# Side chain by side chain: a nanobody against an excisionase

The starting design is a 118-residue nanobody that sits against an excisionase from Erysipelotrichaceae. Its CDR2 loop lies along the target's helices, near Glu51 and Arg61. CDR3 rests on strand residues Val79, Lys82 and Leu84, while CDR1 reaches the target's Asp38.

Target sequence: MNTYYQDSLMEQKGGKKGTAKDLSHQIDYLIAALKGDDFVPLWQKSNLTLEEAAIYSGIGRNKLRMISDDENCKFVLWVGSKRLIKRKQFDEYIAKQYSI

Starting binder: QVQLVQSGGGLVQAGGSLRLSCAASVRGSRPSDMGWYRQAPGKQRELVADIELGGSTYYADSGKGRFTISRDNAKNTVYLQMNRLKPEDTAVYYCHALVLTRDPEDAWGQGTQVTVSS

Backbone model:
Amino acid sequence: MNTYYQDSLMEQKGGKKGTAKDLSHQIDYLIAALKGDDFVPLWQKSNLTLEEAAIYSGIGRNKLRMISDDENCKFVLWVGSKRLIKRKQFDEYIAKQYSI
Amino acid sequence: QVQLVQSGGGLVQAGGSLRLSCAASVRGSRPSDMGWYRQAPGKQRELVADIELGGSTYYADSGKGRFTISRDNAKNTVYLQMNRLKPEDTAVYYCHALVLTRDPEDAWGQGTQVTVSS
């Protein structure tokens, strides 16, 4: 079992302090997103930023960054220097995992 | 259609500080991710810091602990506070923004020179 799956399990067992900070970022994200003319719920978007993917999946941004840095990652889309997470391919990847 | 206008930069002695600003002009959609990159002569453009819409940040090792990225979503503006500057920080600094519409788009600012003298 590789180390990033073990790190994911440890993050899932993190304390309430991390959960409270995550909720603050989610609230700030929602406020900012709702000011746009083209708000779309995350589960309807084809491409997610790392922050959006973390909110959508419950997997930490650092873990998502590490997985998507793999040259063989099938769910990352690069726009210039910025990465996006292709939601449908990401869902397929997660569905095949026994641990994360 | 996003335009990025940078301000700040210039010449500073080692140990000094500079604050860079970058305002995004967008139609309808606000920038998702905004960030700062730099390019020294003879080197590839490299990420310095990135900040996402909800305030999540990422810092490259070169500036971690010395640089602070922040954003004002009401003004679509990103800032980079650079402290304890070193001659190695000398580079052209570029603002970058990602706008997520039906087709993801990105844009770069015009660049600003930061020169740190020893």

Every structure and every effect on binding here comes from computation, not experiment. Numbering runs sequentially along each chain, without an antibody numbering scheme. Each trial swaps residues in the incumbent, the best binder so far.

## Trial 1: glycine 28 to asparagine

Given asparagine at CDR1 position 28, the variant is expected to bind about as well as the incumbent. Both residues only graze the target's Asp37, and the binder's Ser29 loses its hydrogen bond to target Asp38. Glycine stays.

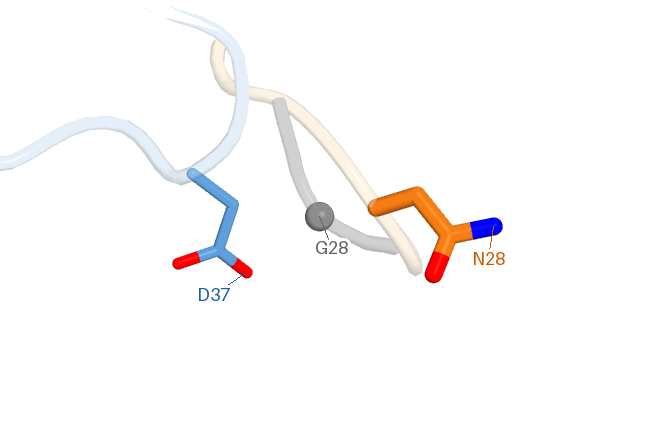
Glycine 28 to asparagine beside target Asp37, with the old side chain gray, the new one orange and target residues blue. Dashes in these pictures mark polar contacts in a single prediction; the description keeps to bonds found in a majority of the models.

## Trial 2: serine 32 to phenylalanine

In our computational screen, phenylalanine at CDR1 position 32 is predicted to weaken binding. The serine only brushes target Thr49, and the variant has no reliable pose. The ring may simply need more room than this spot offers.

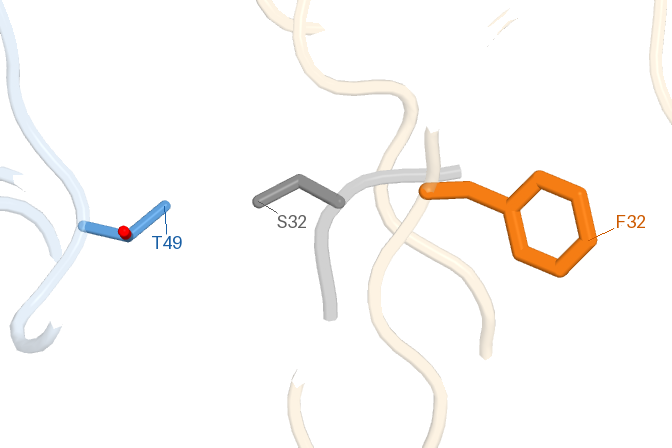
Serine 32 to phenylalanine near target Thr49.

## Trial 3: arginine 30 to isoleucine, glutamate 52 to glutamine

Here's what these swaps do: they sharply lower predicted affinity. In the incumbent, CDR1's Arg30 forms a salt bridge with target Asp38. CDR2's Glu52 forms one with target Arg61 and hydrogen-bonds to Thr49. Both charges disappear and no dependable pose emerges, but we can't divide the blame.

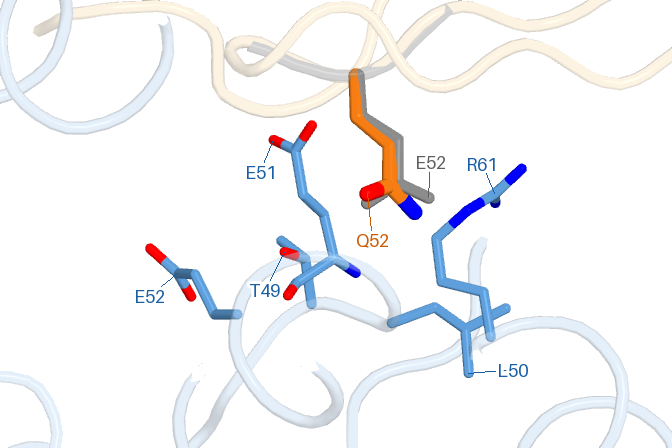
Glutamate 52 to glutamine, overlaid on the earlier pose, with target Thr49, Glu51 and Arg61.

## Trial 4: glycine 54 to valine

Computationally, the binder with valine at CDR2 position 54 binds far less favorably than the incumbent. Glycine's backbone hydrogen-bonds to target His25 and Glu51, whereas the variant cannot be placed with confidence. A branched side chain probably obstructs that close approach or strains the turn.

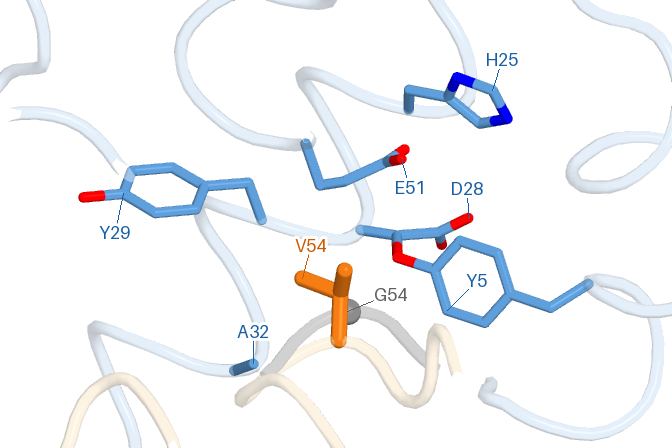
Glycine 54 to valine among target His25, Tyr29 and Glu51.

## Trial 5: glycine 54 to serine, leucine 100 to phenylalanine

Under these swaps, modelled binding is much worse. Serine adds a side chain where CDR2's backbone meets the target, and phenylalanine enlarges a CDR3 residue that rests against target Leu84. Either could be why the pose becomes uncertain.

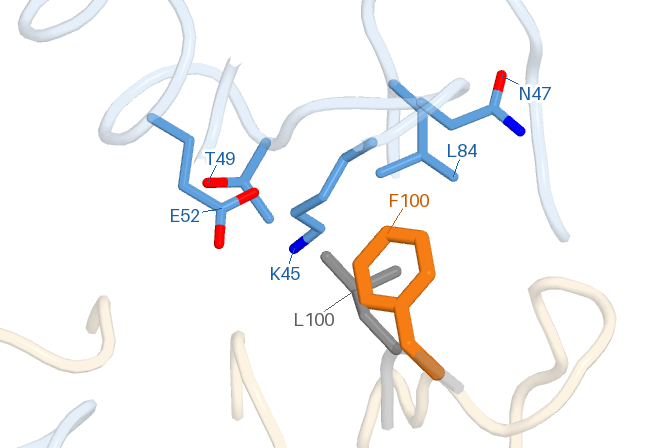
Leucine 100 to phenylalanine near target Lys45, Thr49 and Leu84.

## Trial 6: glycine 28 to threonine

Given threonine at position 28, the variant is expected to roughly equal the incumbent. Like asparagine, it skims target Asp37 and costs the binder's Ser29 its bond to Asp38. This position seems peripheral, and the starting design remains the incumbent.

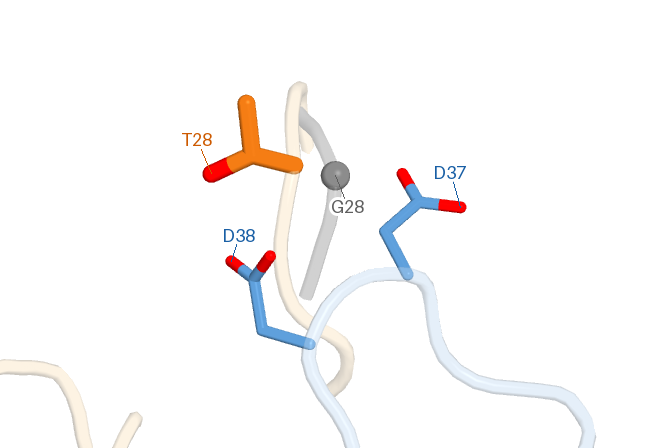
Glycine 28 to threonine beside target Asp37 and Asp38.

## Trial 7: glycine 55 to arginine

Our screen predicts that arginine at CDR2 position 55 strengthens binding. Glycine makes only glancing contact with target His25 and Glu51. Arginine forms a salt bridge with target Asp28, and its backbone hydrogen-bonds to Glu51. The binder's Asp50 also gains a salt bridge with target Arg61.

A long, positive side chain plausibly helps by reaching an acid that glycine cannot. This variant becomes the incumbent.

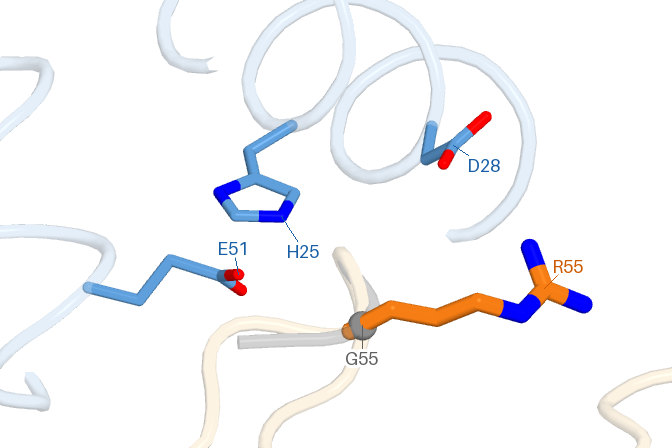
Glycine 55 to arginine with target His25, Asp28 and Glu51.

## Trial 8: arginine 55 to glutamine, proline 104 to serine

Together, these swaps lower predicted affinity. Glutamine still touches target Asp28 but has no charge for a salt bridge. In CDR3, proline lies against target Val79 and Leu84, while serine hardly reaches Val79. Either loss could matter, and neither swap is kept.

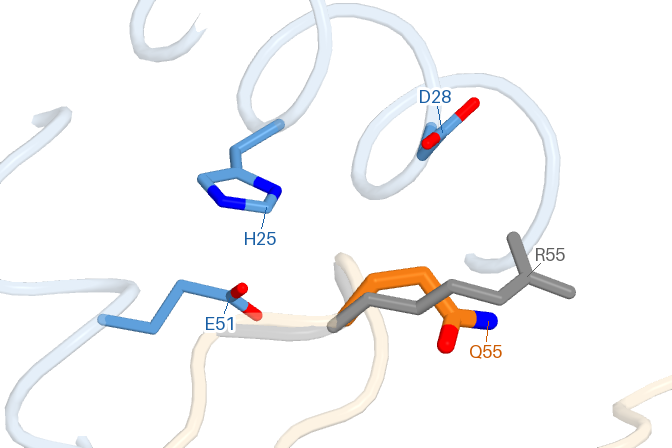
Arginine 55 to glutamine with target His25, Asp28 and Glu51.

## Trial 9: threonine 101 to glycine, proline 104 to tryptophan

Computationally, the binder carrying both CDR3 swaps compares favorably with the incumbent. Tryptophan keeps proline's contacts with target Val79 and Leu84 and extends to Leu77. Threonine has no lasting target contact, and glycine only brushes Val40 and Lys45. Elsewhere, several binder contacts with target Arg61 fall away.

A broad ring suits a hydrophobic patch, and glycine may help the loop settle, but their contributions can't be separated. Both carry forward.

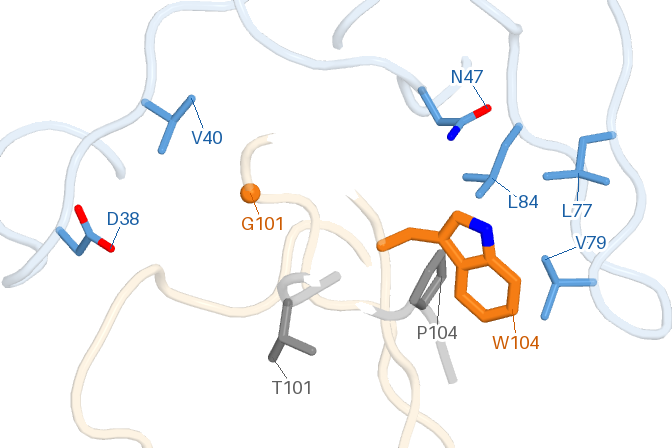
Proline 104 to tryptophan and threonine 101 to glycine, with target Val40, Leu77, Val79 and Leu84.

## Trial 10: serine 56 to tyrosine, threonine 57 to tyrosine

With both tyrosines in CDR2, predicted binding is far worse. The binder's Ser56 hydrogen-bonds to target His25 and Glu51, while Thr57 just grazes Arg61. The variant has no trustworthy pose. Crowding around Glu51 is a reasonable guess, though neither ring is tested alone.

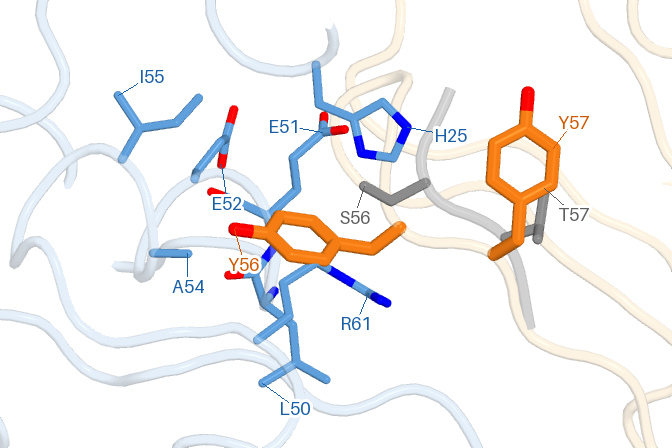
Serine 56 and threonine 57 to tyrosines, overlaid on the earlier pose, with target His25, Glu51 and Arg61.

## Trial 11: aspartate 33 to phenylalanine, glycine 101 to leucine

Given these swaps, the variant is expected to fall well short of the incumbent. CDR1's Asp33 forms a salt bridge with target Lys82. Phenylalanine lies against Lys82 and Thr49 without that charge pairing, although the binder's Asp50 picks up a bridge to the lysine. Leucine, like glycine, only skims the target. The lost aspartate or a stiffer CDR3 could be responsible.

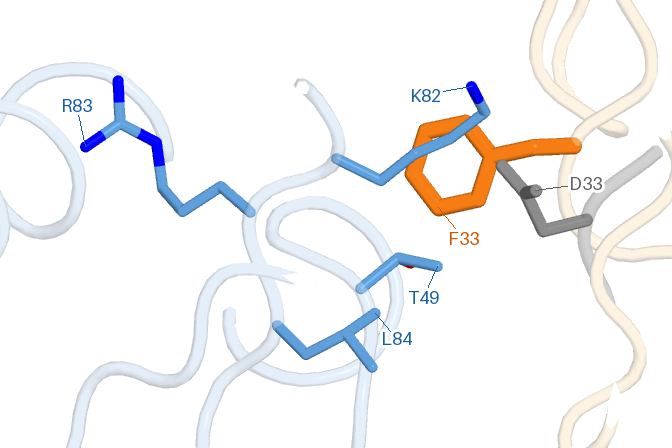
Aspartate 33 to phenylalanine near target Thr49 and Lys82.

## Trial 12: serine 32 to aspartate

In our screen, aspartate at position 32 is predicted to strengthen binding. In the incumbent, serine hydrogen-bonds to the target's Glu52. Aspartate instead forms a salt bridge with target Lys45, which apparently outweighs sitting close to that negative glutamate.

Compared with the earlier phenylalanine, a compact acid seems a better match here. This variant is the new incumbent.

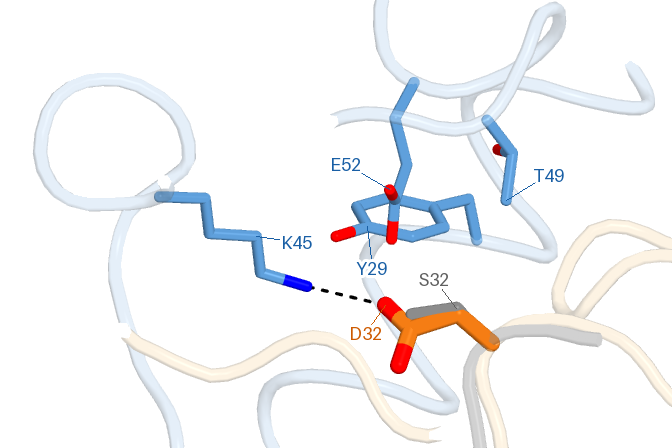
Serine 32 to aspartate with target Lys45, Thr49 and Glu52.

## Trial 13: leucine 100 to valine

Here's what valine at position 100 does: it lowers predicted affinity. The incumbent's leucine nestles against target Leu48, Thr49 and Leu84, with a backbone hydrogen bond to Lys45. Valine keeps that bond but trades the packing for contact with Asn47, suggesting it is too short. The binder's Asp32 also loses its salt bridge.

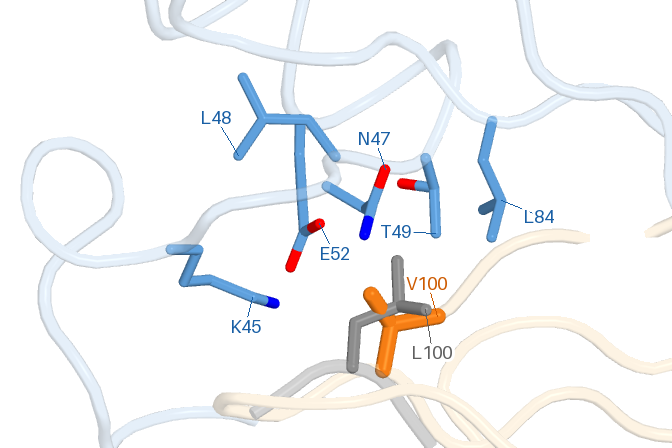
Leucine 100 to valine with target Lys45, Asn47, Leu48 and Leu84.

## Trial 14: leucine 100 to tyrosine

Computationally, the binder with tyrosine here binds much less favorably than the incumbent. Leucine's packing and backbone bond give way to no persistent target contact, and the bridge from binder Asp32 to target Lys45 goes too. With smaller and larger replacements both losing, the site appears to select for leucine's shape.

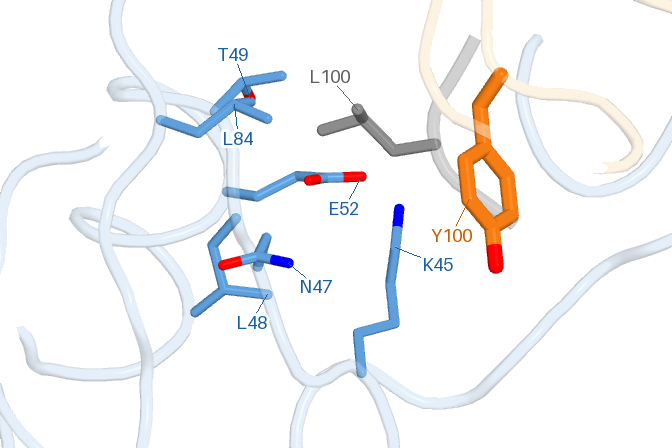
Leucine 100 to tyrosine near target Lys45, Leu48, Thr49 and Leu84.

## Trial 15: tyrosine 58 to isoleucine

With isoleucine at CDR2 position 58, modelled binding is much worse. Tyrosine only lightly touches target Arg65, and isoleucine makes no stable contact, which hardly explains so large a drop. The effect may be indirect: the binder's Tyr37 and Arg55 lose hydrogen bonds to target Ser81 and Glu51, respectively.

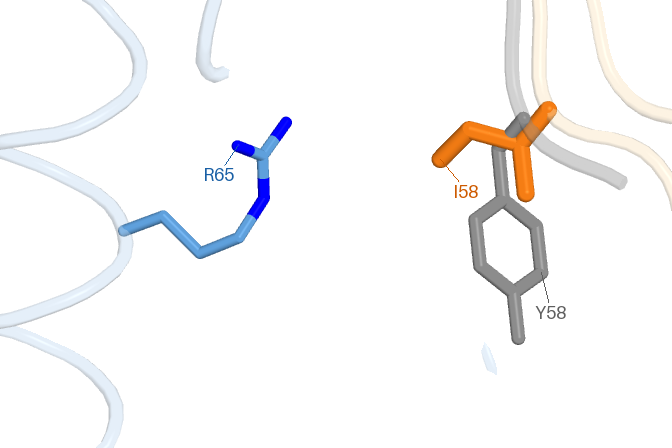
Tyrosine 58 to isoleucine near target Arg65.

## Trial 16: serine 56 to asparagine

Given asparagine at position 56, the variant is expected to bind less well than the incumbent. Serine hydrogen-bonds to target Glu51 through both backbone and side chain. Asparagine keeps a side-chain bond and touches target His25 and Arg61, but loses the backbone bond. Even modest extra bulk may disturb this stretch of CDR2.

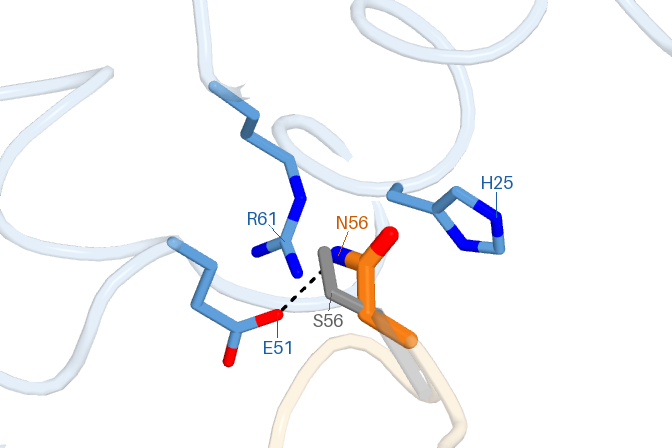
Serine 56 to asparagine with target His25, Glu51 and Arg61.

## Trial 17: leucine 53 to methionine

Our screen predicts that methionine at CDR2 position 53 leaves binding about unchanged. Both side chains rest on target Tyr29, Ala32 and Ala33, so this helix surface seems to accept either hydrophobic shape. Leucine stays.

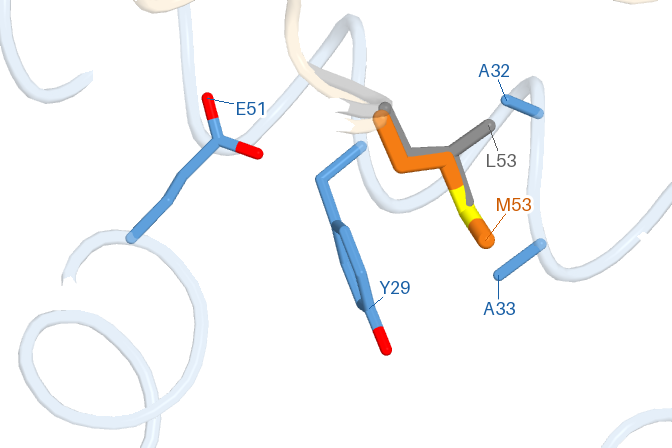
Leucine 53 to methionine against target Tyr29, Ala32 and Ala33.

## Trial 18: glutamate 52 to methionine

This swap sharply lowers predicted affinity. The binder's glutamate bridges to target Arg61 and hydrogen-bonds to Thr49 and the backbone of Glu51. Methionine merely leans on Thr49, and the whole pose shifts. The glutamate's polar bonds probably help position the binder, despite the like charge of target Glu51 nearby.

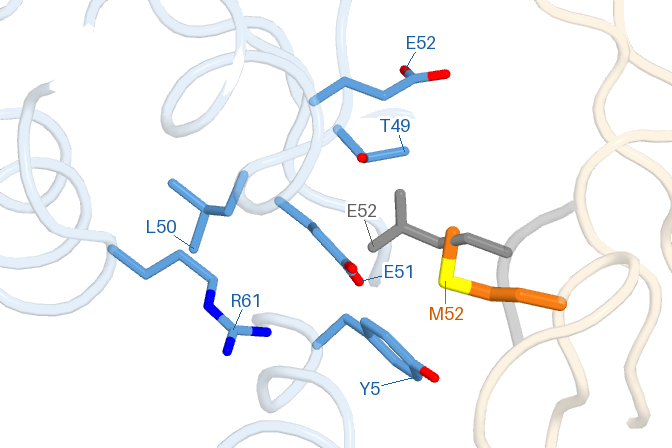
Glutamate 52 to methionine with target Thr49, Glu51 and Arg61.

## Trial 19: leucine 100 to proline

Computationally, the binder with proline at position 100 binds far less favorably, and its pose is uncertain. Proline lacks leucine's reach toward target Leu48 and Leu84, has no backbone NH to donate, and constrains the loop. Any of these could contribute.

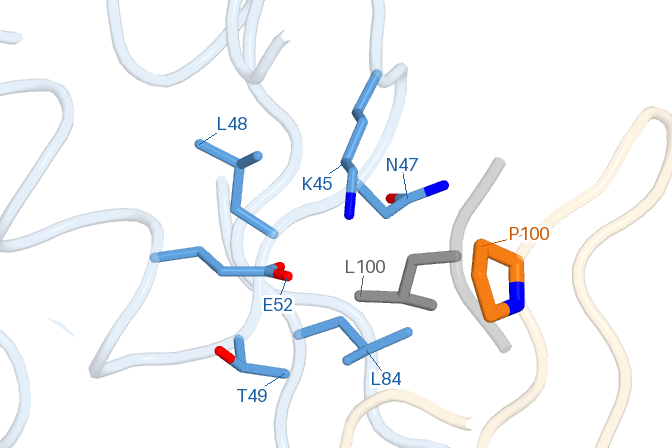
Leucine 100 to proline, overlaid on the earlier pose, with target Lys45, Leu48 and Leu84.

## The final design

The best design is the one from trial 12, predicted to bind far better than the start, with a confidently modelled interface. It carries serine 32 to aspartate, glycine 55 to arginine, threonine 101 to glycine and proline 104 to tryptophan.

Final binder: QVQLVQSGGGLVQAGGSLRLSCAASVRGSRPDDMGWYRQAPGKQRELVADIELGRSTYYADSGKGRFTISRDNAKNTVYLQMNRLKPEDTAVYYCHALVLGRDWEDAWGQGTQVTVSS

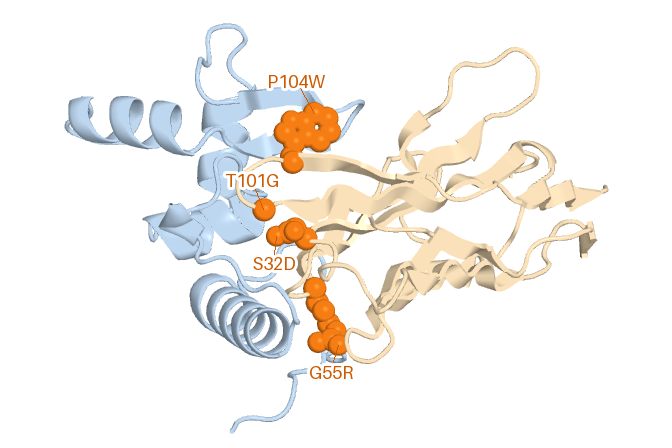
The final complex, with the target pale blue, the binder pale orange and side chains that differ from the start as orange spheres.

## What this target wants

The predictions favor matched charges: binder Arg55 for target Asp28, Asp32 for Lys45 and Glu52 for Arg61. Binder Asp33 also pairs with target Lys82, though it is never tested alone.

Around target Glu51, they favor a close-fitting CDR2 backbone, with glycine at 54 and serine at 56. Hydrophobic contacts come from leucine or methionine at binder position 53, leucine at 100, and tryptophan at 104, which arrives together with glycine at 101. Binder Tyr58 is worth keeping despite its light contact, while position 28 offers little.

The models argue against adding bulk at binder positions 54 and 56, putting a ring at 32, removing the acid at 52, or reshaping Leu100.